# A nanobody against a bacterial monooxygenase

An arginine projects from a strand of our target, the antibiotic biosynthesis monooxygenase from Pseudomonadota. With a lysine on a nearby helix, it puts positive charge into a site rich in nonpolar side chains.

Target sequence: MPGNTSKSQRIYRVDRFAVPISVRAEFLDRVRQTHEVLRTQPGFLQDMLLEQAAGNEHHIVTIVEWEDAAALAPAKVNVQAMQRKMNFDPQEFLAQNGIKAEIGNYLSI

Starting nanobody (VHH): QVQLQESGGGLVQAGSSLRLACAATGSNFRINLAGWYRQAPGKQRGMVAIITSSGTTGYADSVKGRFTISRDNAKNTVYLQMNSLKPEDTATYYCHAELIDRGSRYPLGADYWGQGTQVTVSS

Structure prediction before any mutation:
Amino acid sequence: MPGNTSKSQRIYRVDRFAVPISVRAEFLDRVRQTHEVLRTQPGFLQDMLLEQAAGNEHHIVTIVEWEDAAALAPAKVNVQAMQRKMNFDPQEFLAQNGIKAEIGNYLSI
Amino acid sequence: QVQLQESGGGLVQAGSSLRLACAATGSNFRINLAGWYRQAPGKQRGMVAIITSSGTTGYADSVKGRFTISRDNAKNTVYLQMNSLKPEDTATYYCHAELIDRGSRYPLGADYWGQGTQVTVSS
Repeated sequence: MPGNTSKSQRIYRVDRFAVPISVRAEFLDRVRQTHEVLRTQPGFLQDMLLEQAAGNEHHIVTIVEWEDAAALAPAKVNVQAMQRKMNFDPQEFLAQNGIKAEIGNYLSI
Repeated sequence: QVQLQESGGGLVQAGSSLRLACAATGSNFRINLAGWYRQAPGKQRGMVAIITSSGTTGYADSVKGRFTISRDNAKNTVYLQMNSLKPEDTATYYCHAELIDRGSRYPLGADYWGQGTQVTVSS
């Protein structure tokens, strides 16, 4: 539509995790809690959770589409506030459970 | 402790160029996603340019072909080269950066904003 002149640069936050089977259920609960907050944020467009079984580790990919990059920082602040309220430290959780993570920001082309 | 320090703004005539720089202090971090935003009086802050850690860039339509964002990871610095400046480019320019602890395998970065640098383009 020619009327969409803002031409926001869509940005996709794509996080990849290698998650030991023993902690998969708790990991997914935490991801779900995070995505519940993200879905309420200005600029959120859609999300997707994907999984590939790979031996003793499952590979999980989370994808969140944002209207533009300006939406990311406020959304992270609100996720962090939720995590603090729940006494949850995501870096400690990943480290203690041997979860490997890679984050990426992708732009639409 | 961690600060983004912007520089390079000023007053210039239309058609001129300026180069903005945004340096992250506090050396234990690398810059992941970064960008430049601007806010003119009476307007909301809007995206000008963004750059990912791998160097993929995006631009607002109003600046495409005139502005170039770049980064120097060794200096933890992001640049905005602004060519063919127009009066409508007049604004306070703000740097944004997501900073990730160096060597961390757990990549939850924190977002920082600079205090802003004024760019004024006279006709």

Every structure and binding effect here comes from computation, not measurement. Numbering runs sequentially along each chain, without an antibody scheme. Each mutant is built from and compared with the template, the best design so far, and its mutations carry forward only if it becomes the new template.

## The target's strands and charged centre

The first mutant combines I to Y at position 50 with D to W at position 111. In CDR2, I50 rests on target Q9, A69 and L107; in CDR3, D111 lies against target A73 and forms a salt bridge with K76. The modelled interface deteriorates sharply, and the nanobody cannot be placed reliably. Crowding by the rings, the missing charge, or both may be responsible.

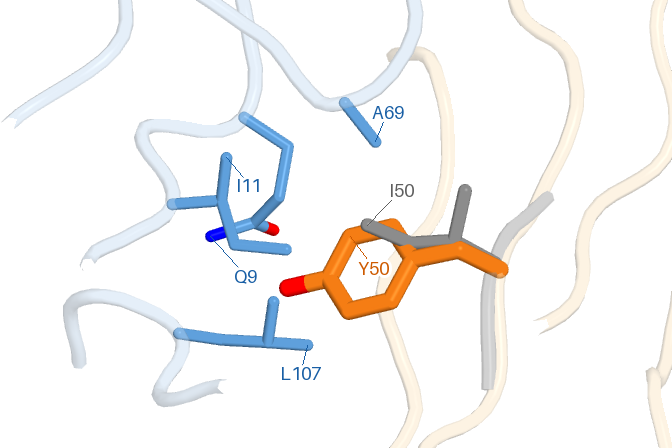
I to Y at position 50, overlaid on the template's pose, with the old side chain gray, the new one orange and target Q9, I11, A69 and L107 blue. These views use one predicted model apiece and draw its polar contacts as dashes; the discussion ignores those that don't recur across predictions.

Next come L to R at position 33 and T to S at position 56. L33, in CDR1, touches target I11 and N105, while T56 touches target L107. The modelled interface deteriorates badly, with no dependable pose. Arginine plausibly suits neither the nonpolar contact nor the positive charge of target R13 and K76 nearby, though the serine may contribute.

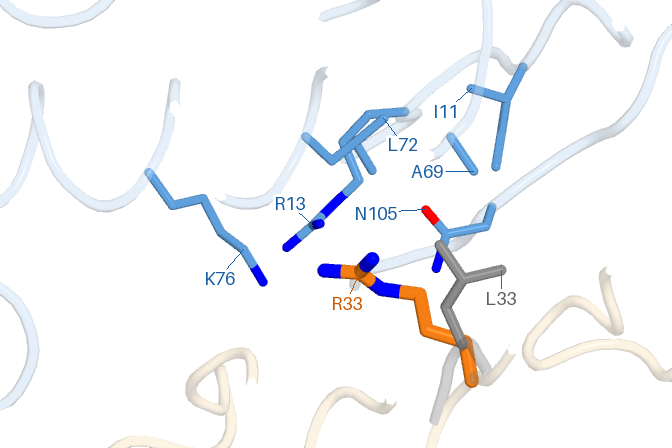
L to R at position 33, overlaid on the template's pose, near target I11, R13, K76 and N105.

Consider G to S at position 58 with Y to W at position 106. G58 only grazes target Q9 and L107, whereas Y106 leans on target L94 and A95. The modelled interface deteriorates, though less severely than in the preceding mutants. The pose is too uncertain to show whether either larger side chain lacks room.

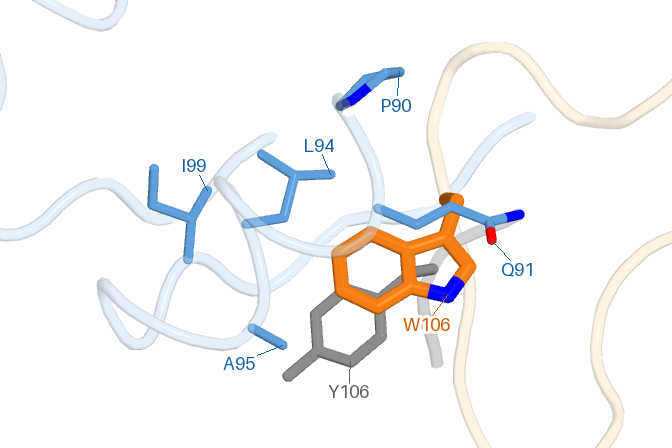
Y to W at position 106, beside target P90, Q91, L94 and A95.

Another mutant pairs T to N at position 56 with D to G at position 111, altering the residues that meet target L107 and target A73 and K76, respectively. The modelled interface deteriorates greatly, and no clear pose emerges. Glycine offers no side chain to the target helix and may also loosen CDR3.

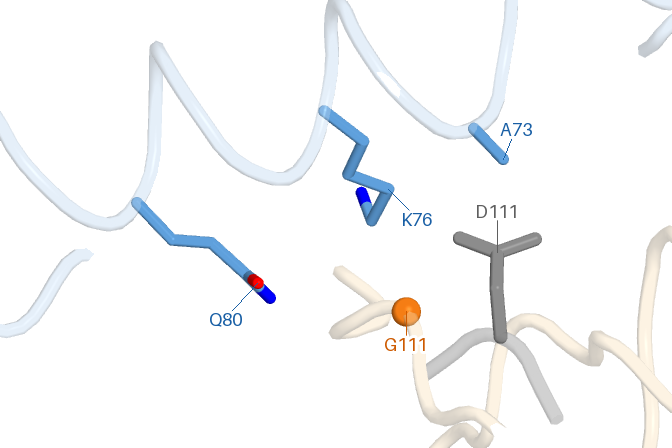
D to G at position 111, beside target A73, K76 and Q80.

Now take E to Q at position 98 and L to M at position 108. E98 forms salt bridges with target R13 and K76, and L108 sits against target P90 and Q91. A large deterioration of the modelled interface follows, leaving the pose unresolved. Both mutations roughly preserve size, so the loss of charge or of leucine's branched shape may be the cause.

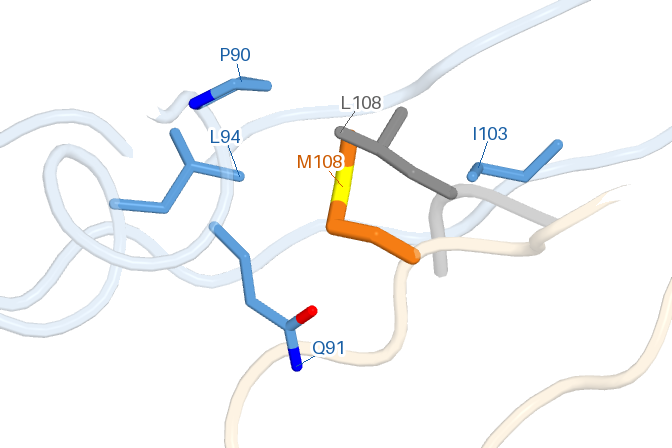
L to M at position 108, beside target P90, Q91, L94 and I103.

L to M at position 33 comes with G to Y at position 58. The leucine contacts target I11 and N105; the glycine skims target Q9 and L107. The modelled interface deteriorates steeply, without a trustworthy pose. Flexible methionine may fit the strands less snugly, or tyrosine may need space that glycine does not.

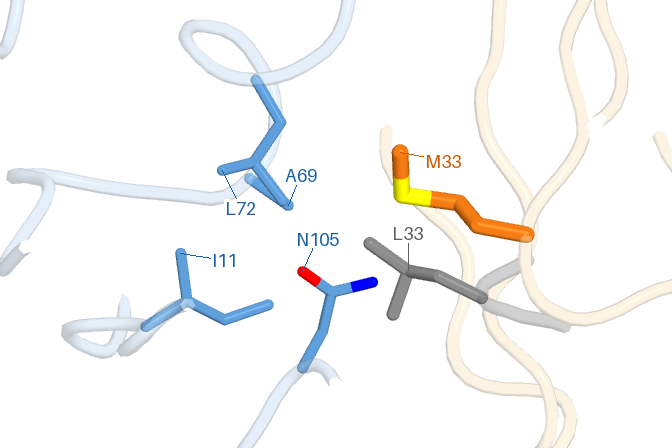
L to M at position 33, among target I11, A69, L72 and N105.

At the base of CDR3, we have H to Q at position 96 and D to N at position 111. H96 brushes target A73, where D111 also sits while pairing with target K76. Here the modelled interface deteriorates strongly, and placement is uncertain. Asparagine keeps aspartate's shape without its charge, suggesting that this version of the loop relies on the salt bridge, although position 96 could share the blame.

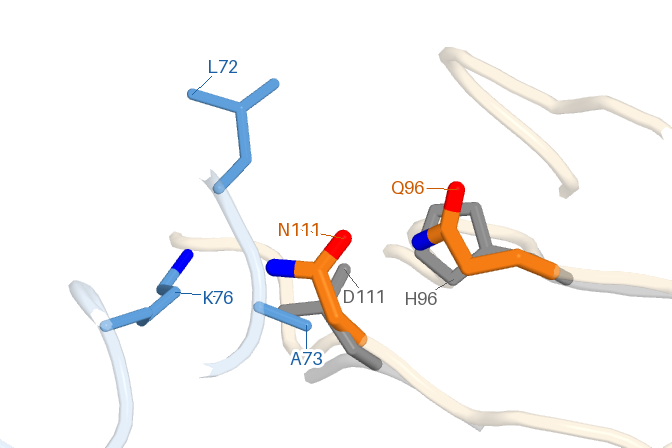
D to N at position 111 and H to Q at position 96, facing target L72, A73 and K76.

One mutant joins I to W at position 50, T to S at position 52, L to F at position 108 and D to W at position 111. On the target, I50 meets Q9, A69 and L107; T52 meets N105 and L107; L108 meets P90 and Q91; and D111 meets A73 and K76. The modelled interface deteriorates severely. No credible pose remains, perhaps because the added aromatic bulk cannot be accommodated.

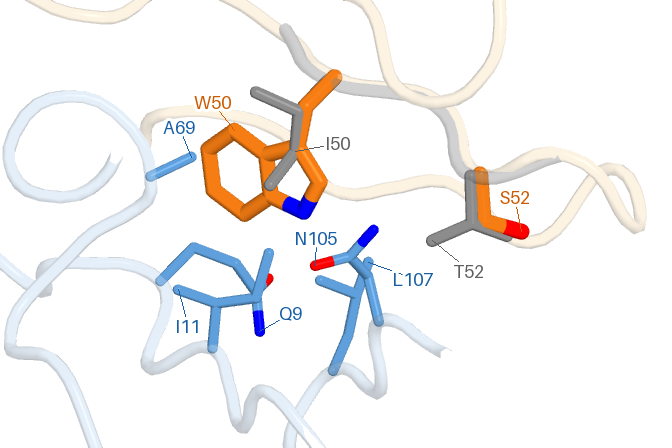
I to W at position 50 and T to S at position 52, overlaid on the template's pose, near target Q9, A69, N105 and L107.

## The CDR3 tip and the target's helices

Next, T to A at position 57 accompanies R to Y at position 105. Both old residues make only glancing contact, T57 with target L107 and R105 with target K100 and A101. The modelled interface improves, and this mutant becomes the template. Y105 lies against target L94 and A95 and makes a backbone hydrogen bond to Q91, while binder E98 loses its salt bridge to target R13. The ring's new packing is a plausible explanation, but the alanine's effect cannot be separated out.

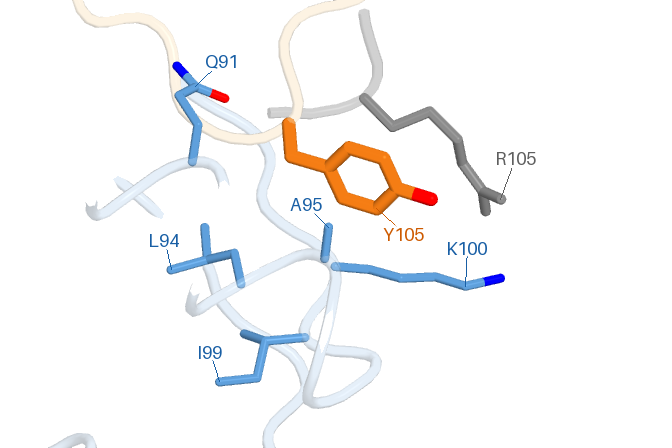
R to Y at position 105, beside target Q91, L94, A95 and K100.

Take Y to F at position 106 with D to Q at position 111. In this template, Y106 touches target F17, P90 and L94 and hydrogen-bonds to D15, with a backbone hydrogen bond to Q91. D111 still meets target A73 and pairs with K76. The modelled interface deteriorates sharply, with no reliable pose. Removing both hydroxyl and charge may leave the loop short of polar anchors, with nothing to compensate.

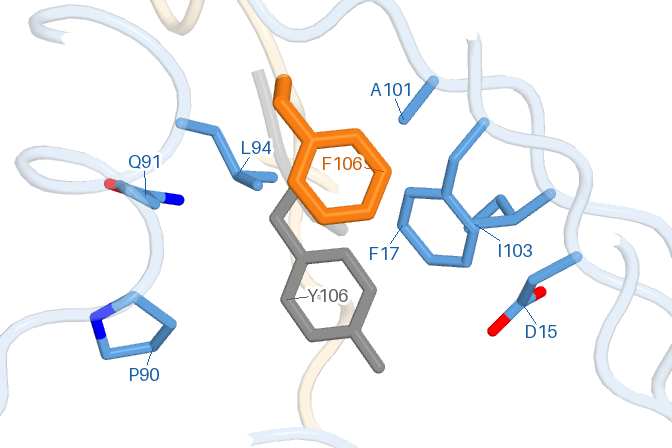
Y to F at position 106, among target D15, F17, P90 and L94.

The same mutations, Y to F at position 106 and D to Q at position 111, now join G to V at position 103 and S to N at position 104. G103 has no consistent target contact, and S104 hydrogen-bonds to target Q91. The modelled interface improves greatly, and all four mutations enter the template.

V103 grazes target Q91, and N104 hydrogen-bonds to target K76. F106 keeps its predecessor's contacts except the bond to target D15, and Q111 lies along target L72, A73 and K76. Elsewhere, binder L33 gains target A69 and framework Y37 hydrogen-bonds to target D68, while E98 loses its bridge to target K76 and Y105 gives up target A95 and the bond to Q91.

Only positions 103 and 104 distinguish this mutant from the previous one, so one or both reverse the outcome, perhaps by reshaping the loop. A mutation's value depends on its neighbours.

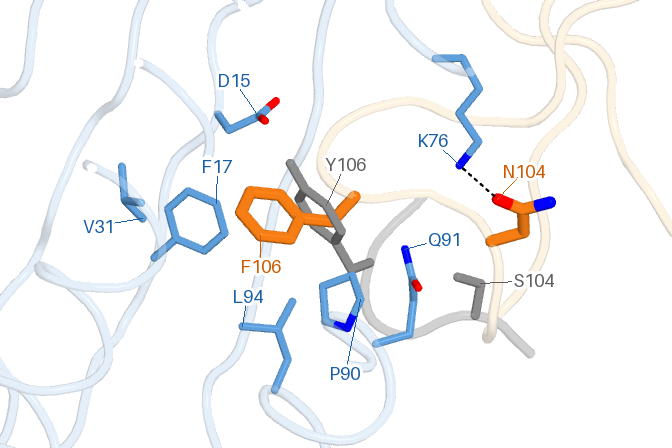
Y to F at position 106 and S to N at position 104, with target D15, F17, K76, P90, Q91 and L94.

Then come N to L at position 104 and Y to T at position 105. N104 bonds to target K76; Y105 now touches target Q91, L94 and I103 and has a backbone hydrogen bond to R13. The modelled interface deteriorates heavily. L104 rests on target Q91, and T105 scarcely reaches target Q91 and I103. Binder E98 gains a hydrogen bond to target N105, but binder T52 loses its contact there. Losing the ring's reach, the asparagine's polar group, or both probably accounts for the decline.

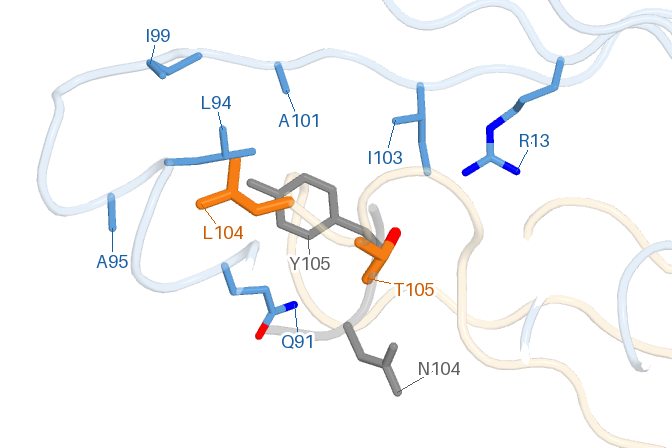
Y to T at position 105 and N to L at position 104, near target R13, Q91, L94 and I103.

Consider F to L at position 29 with P to I at position 107. F29 makes no lasting target contact; binder P107 touches target T34 and V79 and has a backbone hydrogen bond to R13. This time the modelled interface improves, giving a new template. L29 likewise has no steady partner, and I107 keeps target T34 and the backbone bond. Y105 exchanges its backbone bond to target R13 for a side-chain one and gains target D15, while N104 moves from target K76 to Q91. Removing proline's constraint may let the loop settle, though an indirect effect of position 29 is possible.

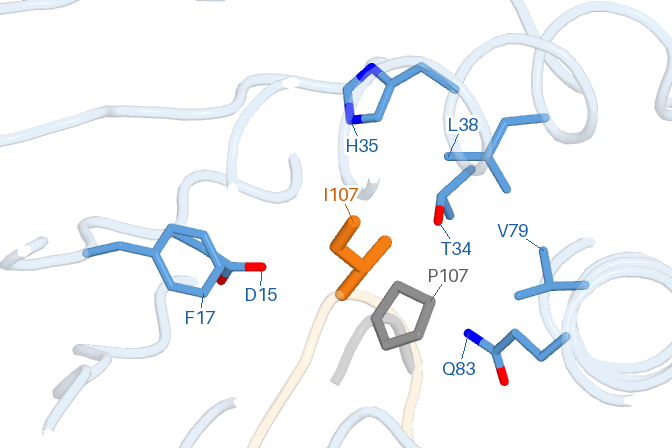
P to I at position 107, among target D15, T34, H35, L38 and V79.

## Across the three CDRs

L to Y at position 33 is paired with Y to R at position 105. L33 sits on target I11, A69 and N105; binder Y105 bonds to target R13 and touches D15 and I103. The modelled interface deteriorates drastically, and the pose becomes uncertain. Tyrosine may crowd position 33, and the restored arginine may be repelled by target R13.

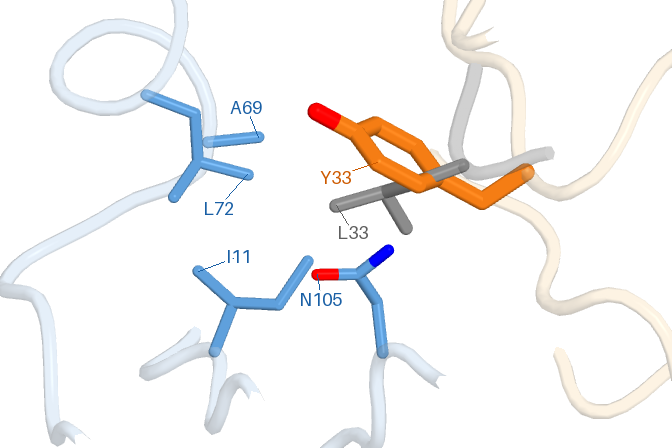
L to Y at position 33, among target I11, A69, L72 and N105.

Another mutant carries N to T at position 32, I to V at position 50, and G to S at positions 58 and 109. I50 presses on target Q9 and L107, which G58 only skims. N32 lightly touches target R13, I103 and N105, as G109 does target K76. The modelled interface deteriorates greatly, without a dependable pose. Valine may underfill its site, or the glycines may permit backbone shapes that serine disfavors.

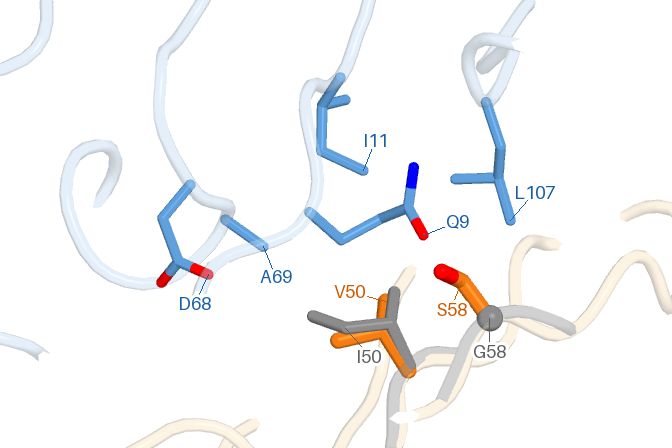
I to V at position 50 and G to S at position 58, overlaid on the template's pose, near target Q9, A69 and L107.

Now take N to Y at position 104 and I to N at position 107. N104 contacts target Q91; I107 contacts target T34 and has its backbone bond to R13. The result is a steep deterioration of the modelled interface. Y104 lies on target A101, E102 and I103, while N107 makes only faint contacts. Binder Y105 leaves target R13, D15 and I103 for Q91. The new ring may displace its neighbour, and polar asparagine may suit isoleucine's largely nonpolar surroundings poorly.

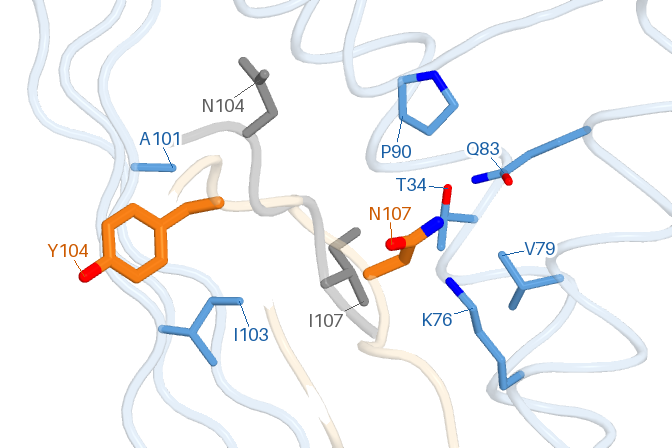
I to N at position 107 and N to Y at position 104, with target T34, V79, A101 and I103.

N to H at position 32 comes with L to I at position 33, T to L at position 52 and L to M at position 108. On the target, N32 brushes R13, I103 and N105; L33 meets I11, A69 and N105; and T52 meets N105 and L107. L108 now nestles among target L72, A75, K76 and V79, with a backbone hydrogen bond to K76. The modelled interface deteriorates severely, and no convincing pose results. Side-chain shape may matter as well as hydrophobicity, but no single mutation can be blamed.

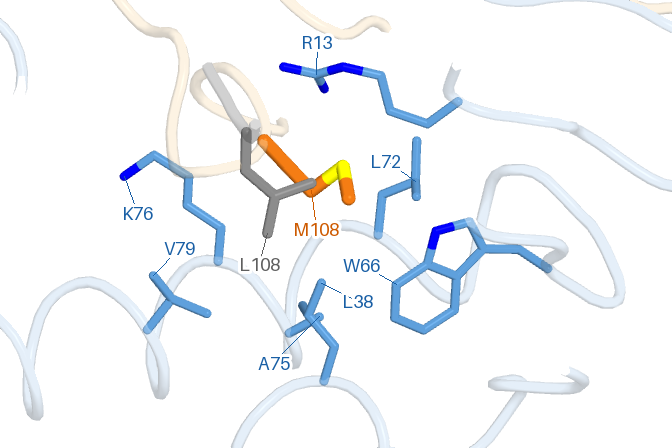
L to M at position 108, among target L38, W66, L72, A75, K76 and V79.

## The whole interface

The best design is the template completed by F to L at position 29 and P to I at position 107. It also carries the new residues A57, V103, N104, Y105, F106 and Q111, and its confidently modelled interface improves greatly on the start.

Final sequence: QVQLQESGGGLVQAGSSLRLACAATGSNLRINLAGWYRQAPGKQRGMVAIITSSGTAGYADSVKGRFTISRDNAKNTVYLQMNSLKPEDTATYYCHAELIDRVNYFILGAQYWGQGTQVTVSS

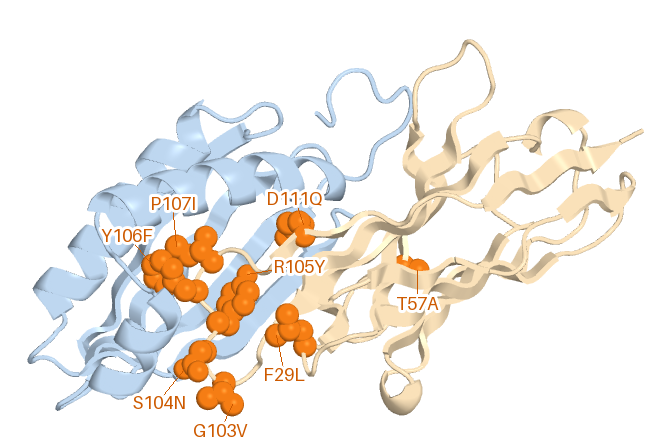
The final complex, with the target pale blue, the binder pale orange and side chains that differ from the start as orange spheres.

Against the target's strands, the predictions favor modest, branched side chains: binder L33 on target I11, and I50, T52 and T56 around target L107. Framework Y37 and W113 meet target A70, and M47 lies along target K7 to Q9.

In CDR3, they favor polar partners for target R13: acidic E98, whose salt bridge is present again in the final model, and hydrogen-bonding, aromatic Y105. The helices take nonpolar residues, with F106 against target V31, P90 and L94, I107 against target T34, and L108 against target L72 and V79. Neutral amides flank them, N104 at target Q91 and Q111 at target K76, although F106 and Q111 are favored only in the company of V103 and N104.

The predictions argue against extra bulk at binder positions 33 and 50, replacing G58, neutralizing E98, removing the ring at 105, or putting asparagine at 107. Since every mutant changes several residues, these preferences describe combinations more securely than single positions.